# Tuning a minibinder against a DUF4399 domain

A loop histidine, flanked by a serine and an alanine, is the landmark of this site on a DUF4399 domain-containing protein from Betaproteobacteria. The binder was a helical miniprotein of 72 residues.

Target sequence: MKLLKHLLICFSLAIPTSSALAADAAADGSITITSPADGVVLKSAMGNKVDFDVHLSAKDNHVHIYVDNQKPIVYQDVGRCPCSVDLPDLTPGKHTIAVKEATSSHALTGIQSIVTVTVK

Starting binder: SFREAQRRLQQQITDPEEKEAFQEYVQNGGADFAEESIREQGIQDPQEVYQQLRQFFQDFLRDYRRARRAAQ

Co-folded model of the target and the binder:
């Protein structure tokens, strides 16, 4: 039996993405931090924001915003992104800023974007 | 109090995966939102507080397990 190429759909799912985290996420959702840029040096401890866009993988999902794995800012108003959210004051040094999708029960879905910044 | 209910639930979890999930539930702020929801409902009886918290965690655990299966 020669089932020639009825399976032509199989490799269309092989999406090479430079974001290792996005590649592991569900195919129908995405988060992109647009500011601050990964690796940027921030000049102030105060007044920093995270700007991001989000495509939720399910209607009732929302986002958690983390600085250094501290308790997140829970941000539910993502239907009108691009979004901009104030960060707490950042001590001098390296910090991670992560935006992660969460279900209504607050479980993380794996859809996320993470940047590292340095505060002078 | 809610802290007593949280401690009781933590003590009853023996499975390593569920312990890891409970630590994440607390770290992600899920337990804090459960506390707020219970308080907003006017629930103060210690046994009712425990049962509500347990239900909130079971909902989280279901989603937590689903997310891990999807990542495999």
């Amino acid at each position: 039996m020669k089932l020639l190429k009825h399976l032509l759909i199989c490799f269309s799912l092989a999406i090479p993405t430079s974001s290792a985290l996005a590649a592991d996420a569900a195919a129908d959702g995405s988060i992109t931090i647009t500011s601050p840029a990964d690796g940027v040096v921030l000049k102030s401890a105060m007044g920093n924001k995270v700007d991001f866009d989000v495509h939720l993988s399910a209607k009732d999902n929302h986002v958690h915003i983390y600085v250094d794995n501290q308790k997140p800012i829970v941000y539910q108003d993502v239907g009108r992104c691009p979004c901009s959210v104030d960060l707490p004051d950042l001590t001098p040094g390296k910090h991670t800023i992560a935006v992660k999708e969460a279900t209504s029960s607050h479980a993380l879905t794996g859809i996320q974007s993470i940047v590292t910044v340095t505060v002078k | 109090s809610f802290r007593e209910a949280q401690r009781r639930l933590q003590q009853q979890i023996t499975d390593p995966e569920e312990k890891e999930a409970f630590q994440e539930y607390v770290q992600n702020g899920g337990a804090d939102f459960a506390e707020e929801s219970i308080r907003e409902q006017g629930i103060q009886d210690p046994q009712e507080v425990y049962q509500q918290l347990r239900q909130f965690f079971q909902d989280f655990l279901r989603d937590y397990r689903r997310a891990r299966r999807a990542a495999q």

All structures and binding effects here came from computational prediction, not bench experiments. Each round mutated the parent sequence, meaning the best design so far. Mutated residues always belong to the binder, and the partners they touch belong to the target.

## Round 1: Gly30Gln + Asp63Leu

Gly30, in helix 3, grazed the target's His106. Asp63, in helix 4, lay against Thr103 and hydrogen-bonded to it and Ser105. With both mutated, predicted binding dropped sharply, and the parent stayed.

The variant could not be placed reliably on the target. Leucine cannot accept hydrogen bonds from those hydroxyls, a plausible cause, although Gln30 may have contributed.

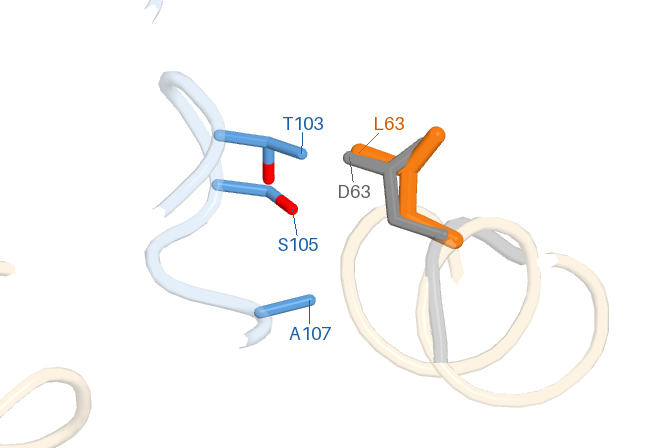
Asp63Leu overlaid on the parent's pose near Thr103, Ser105 and Ala107, with the old side chain gray, the new one orange and target residues blue. Throughout, dashed lines are the polar contacts of just the one model drawn; the description keeps to bonds found in a majority of the models.

## Round 2: Asn28His + Gln51Arg

Asn28, in helix 2, hydrogen-bonded to Tyr66 on a target strand, while Gln51 in helix 4 had no lasting contact. The computed verdict was an improved binder, which became the parent sequence.

His28 kept the hydrogen bond and also rested against Tyr66 and Leu108. An imidazole offers both polar atoms and a flat packing face, which probably suited this spot. Arg51 stayed off the target, though its effect was not separated out.

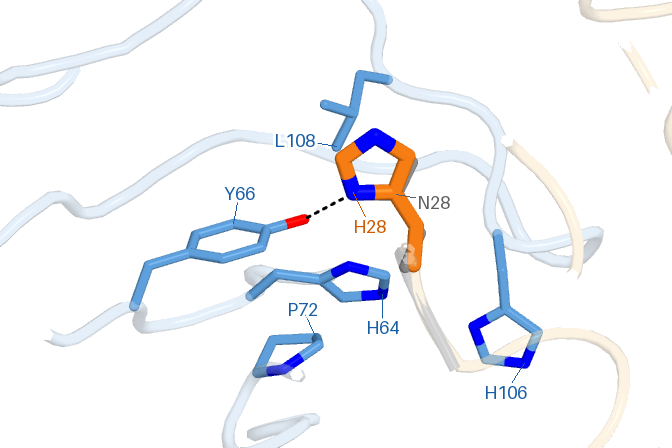
Asn28His with the target's His64, Tyr66, Pro72, His106 and Leu108.

## Round 3: Tyr25Leu + Asp59Asn

Tyr25 in helix 2 and Asp59 in helix 4 each brushed the target's Ser105. The predicted effect of the pair was much weaker binding, so neither was kept.

Leu25 lost its contact, Asn59 kept a light one, and the binder's Asp32 gained packing against Lys71. Such small differences did not explain so large a loss.

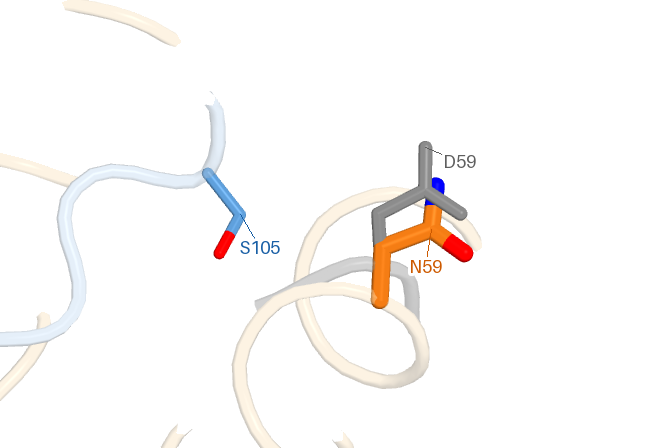
Asp59Asn beside the target's Ser105.

## Round 4: Gln12Glu + Phe33Ser

Gln12, in helix 1, made no regular target contact, and Phe33, in helix 3, leaned on His106. Given these mutations, the model expected improved binding, and both were carried forward.

Ser33 still sat against His106, and Glu12 remained out of contact. A small polar side chain may fit beside the histidine more comfortably than a phenyl ring, but the credit belonged to the pair.

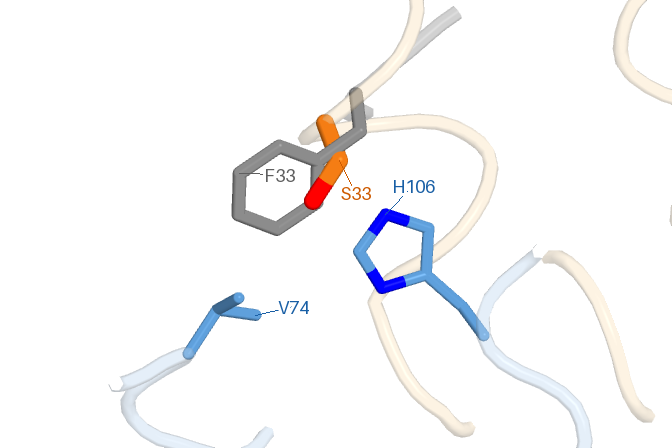
Phe33Ser with the target's Val74 and His106.

## Round 5: Tyr25Phe + Phe60Asn

Tyr25 skimmed Ser105, while Phe60 in helix 4 covered the target loop at Ser105, His106 and Ala107. Against the parent, the variant's predicted binding was judged worse, and it was discarded.

Phe25 had no persistent contact, and Asn60 traded the ring's packing for a hydrogen bond to the Ser105 backbone. That bond probably could not replace a broad nonpolar surface, though the missing hydroxyl at position 25 might also have mattered.

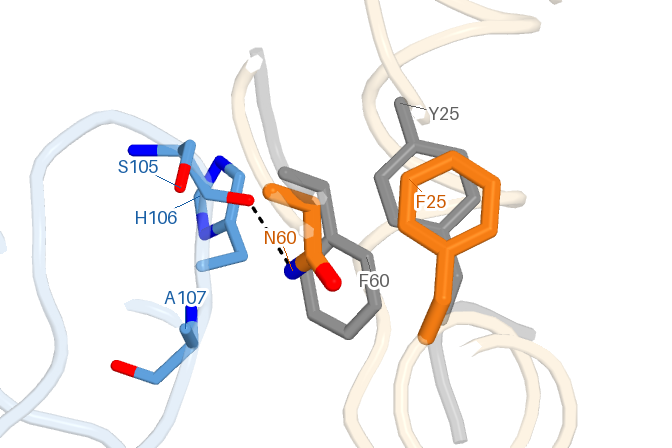
Phe60Asn and Tyr25Phe near the target's Ser105, His106 and Ala107.

## Round 6: Gly29Asp + Ala67Met

Gly29, in a binder loop, lightly touched Pro72, and Ala67 in helix 4 just reached Leu108. The mutations hurt modelled binding and were dropped.

Asp29 settled against Pro72 and Met67 against Thr109, but the binder shifted. Its Tyr25, Ser37 and Phe56 gained contacts with Ser105 or His106, while His28 lost Tyr66 and a backbone hydrogen bond to the target's His64. The added bulk may have displaced a better arrangement.

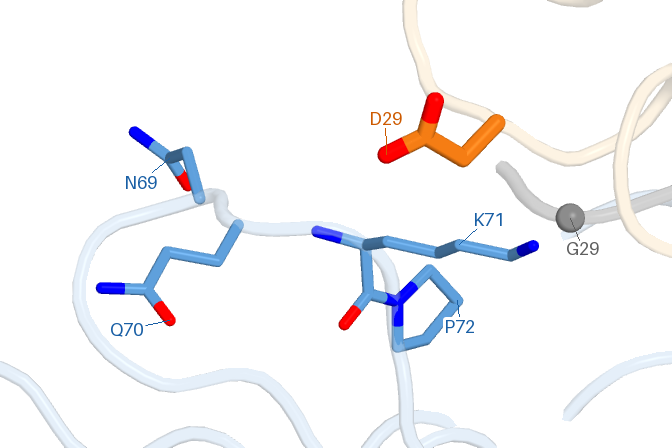
Gly29Asp beside the target's Asn69, Gln70, Lys71 and Pro72.

## Round 7: Tyr64Trp

The binder's Tyr64, in helix 4, made glancing contact with Ala107. With tryptophan there, predicted binding rose, and this became the parent sequence.

Trp64 touched Ala107 just as lightly, so the contacts did not account for the gain. The larger ring might have supported the binder's own packing.

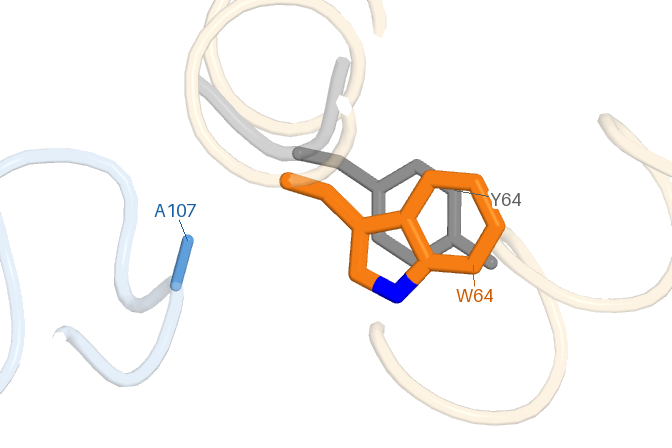
Tyr64Trp next to the target's Ala107.

## Round 8: Asp59Met

Asp59 sat at the fringe of the interface, just touching Ser105. The prediction for the methionine variant was a roughly equivalent binder, and the parent was retained.

Met59 made the same faint contact. The charge here seemed dispensable, which pointed toward Tyr25Leu as the likelier problem in round 3.

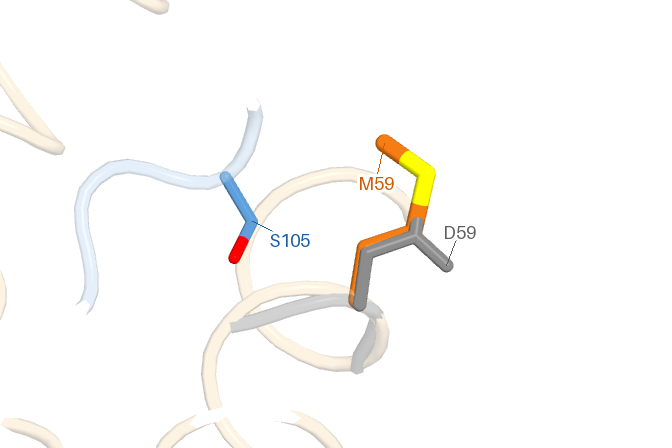
Asp59Met beside the target's Ser105.

## Round 9: Ser33Arg

In the current parent, Ser33 both nestled against His106 and hydrogen-bonded to it. Arginine was predicted to make binding much weaker and was not adopted.

Arg33 still contacted His106, but the hydrogen bond was gone. Together with round 4, this suggested that the position prefers a short polar group to a bulky side chain.

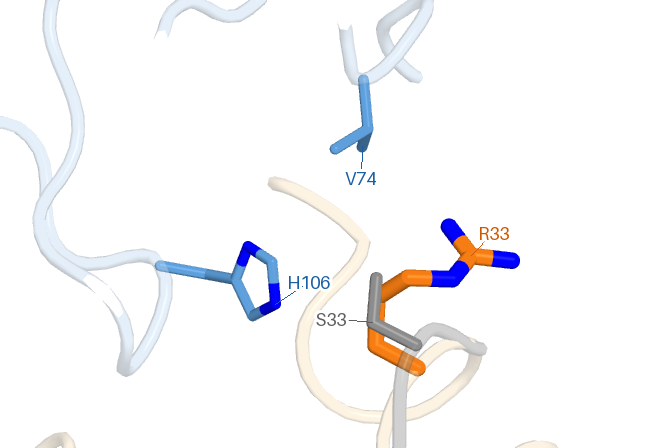
Ser33Arg with the target's Val74 and His106.

## Round 10: Asp32Gln + Trp64Tyr

Asp32, in helix 3, formed a salt bridge with Lys71, and Trp64 grazed Ala107. Given this pair, the model expected greatly diminished binding, so the parent stood.

Neutral Gln32 only brushed Lys71 and Pro72, while Tyr64 kept the light Ala107 contact. Losing the charge pair was a likely cause, but this variant also undid the favorable mutation from round 7.

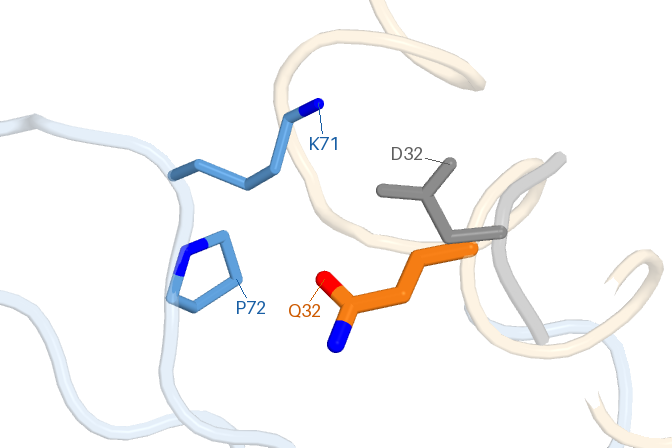
Asp32Gln with the target's Lys71 and Pro72.

## Round 11: Phe60Ser

Phe60 spread its ring across Ser105, His106 and Ala107. The serine variant's computed binding was judged far worse than the parent's, and it was set aside.

Residue 60 now offered only a hydrogen bond from its backbone to Ser105. The binder moved, bringing Tyr25 onto Ser105 and His106 and leaving His28 with just a backbone bond to Tyr66. As a lone mutation, this was good evidence that the ring helped hold the pose.

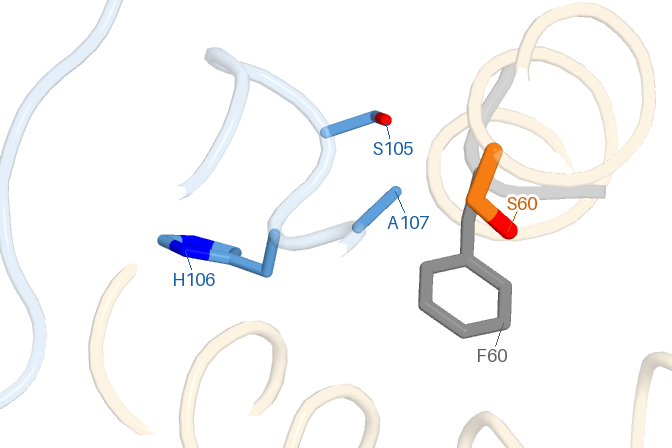
Phe60Ser against the target's Ser105, His106 and Ala107.

## Round 12: Val26Ile + His28Gln

Val26, in helix 2, just reached Lys71. His28 hydrogen-bonded to Tyr66, lay against Tyr66 and Leu108, and bonded to the target's His64 through its backbone. The mutations badly hurt predicted binding and were not kept.

Ile26 lost contact, and Gln28 held Leu108 but bonded to Tyr66 only through its backbone. The pose shifted, drawing Tyr25 onto the His106 loop and breaking the Asp32 salt bridge, the Ser33 hydrogen bond and Phe60's contact with Ser105. The imidazole probably helped orient the binder, although Ile26 could share the blame.

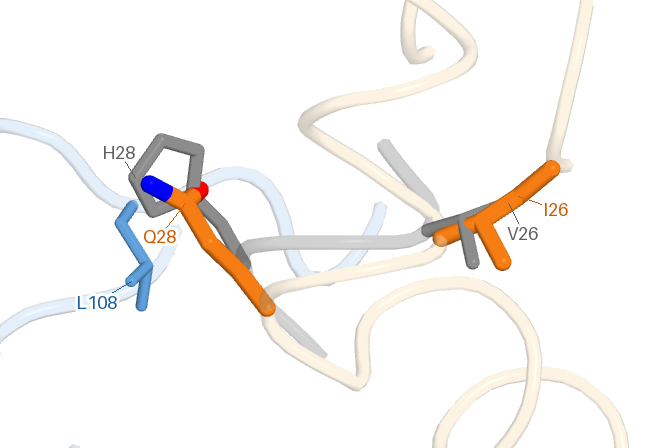
His28Gln and Val26Ile near the target's Leu108, with the parent overlaid on the new pose.

## Round 13: Val26Ala + Phe60Tyr

Val26 skimmed Lys71, and Phe60 covered Ser105 through Ala107. With alanine and tyrosine in their places, modelled binding fell steeply, leaving the parent unchanged.

Tyr60 covered the same residues, Ala26 lost contact, and Asp32 gained packing against Lys71. These contacts gave no clear explanation. The extra hydroxyl might have been poorly accommodated, or the valine might have supported the fold.

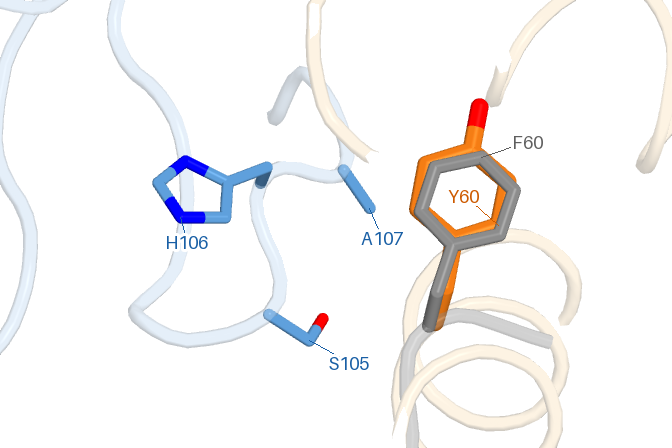
Phe60Tyr over the target's Ser105, His106 and Ala107.

## Round 14: Tyr25Asp

Tyr25 had only a marginal contact with Ser105. The computed verdict on aspartate was a severely impaired binder, and the tyrosine stayed.

Asp25 made no lasting contact, and the pose moved. Since the leucine and phenylalanine variants also lost ground, albeit alongside other mutations, tyrosine may have played a structural role beyond its slight target contact.

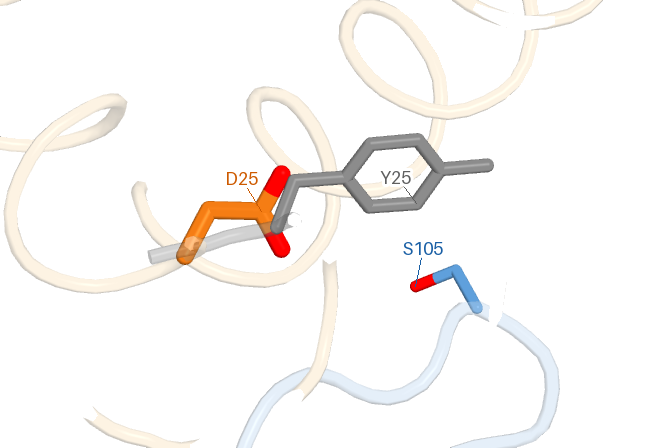
Tyr25Asp near the target's Ser105.

## Round 15: Asp32Glu + Asp63Tyr

Asp32 paired with Lys71, while Asp63 sat against Thr103 and hydrogen-bonded to Thr103 and Ser105. The computed effect was much weaker binding, and neither mutation was adopted.

No dependable binding pose emerged. Glutamate kept the charge at position 32, so the replacement of Asp63 by a bulky ring was the stronger suspect, echoing round 1. Neither round changed Asp63 alone, however.

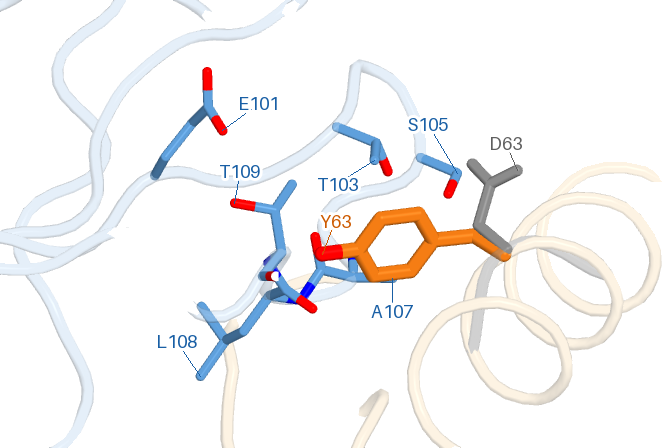
Asp63Tyr overlaid on the parent's pose, with the target's Glu101, Thr103, Ser105, Ala107, Leu108 and Thr109.

## Round 16: Asp32Pro + Ala67Glu

Asp32 supplied the salt bridge to Lys71, and Ala67 lightly touched Leu108. Given these mutations, the model expected diminished binding, so the parent remained.

Pro32 only grazed Lys71, and Glu67 reached Thr109. As with Met67 in round 6, that new contact came with a net loss, here plausibly because the salt bridge was gone.

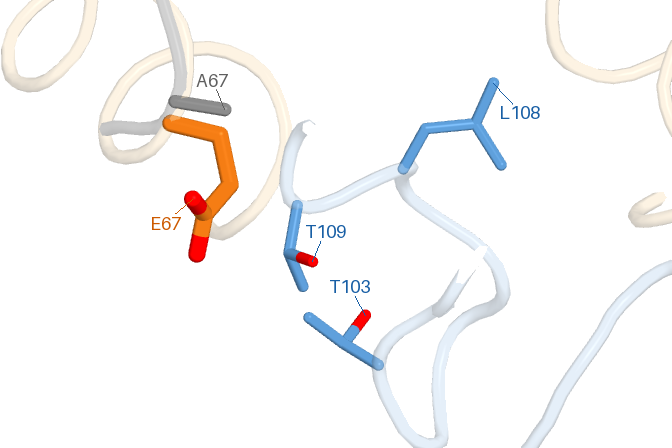
Ala67Glu with the target's Thr103, Leu108 and Thr109.

## What this target wants

The best design came from round 7 and carried Gln12Glu + Asn28His + Phe33Ser + Gln51Arg + Tyr64Trp. Its predicted binding was far better than the starting binder's, with a confidently modelled interface.

Final binder: SFREAQRRLQQEITDPEEKEAFQEYVQHGGADSAEESIREQGIQDPQEVYRQLRQFFQDFLRDWRRARRAAQ

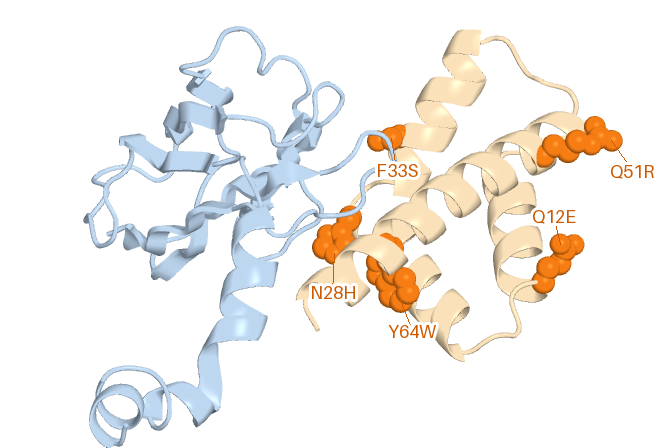
The final complex, with the target pale blue, the binder pale orange and side chains differing from the start as orange spheres.

The predictions favored an interface carried by binder positions 28, 32, 33, 60 and 63. Around the target's His106, they preferred a small hydroxyl at 33, a phenylalanine ring at 60, and a short carboxylate at 63 to meet Thr103 and Ser105. Elsewhere, they favored histidine at 28 to bond and pack with Tyr66, and aspartate at 32 opposite Lys71. The evidence for 28, 32 and 63 came only from paired mutations.

At the binder's fringe, the predictions favored Tyr25 and Trp64 and tolerated methionine at 59. They argued against arginine at 33, small polar residues at 60 and, more tentatively, added bulk at 29 or 67. New contacts did not make up for disturbing the existing ones.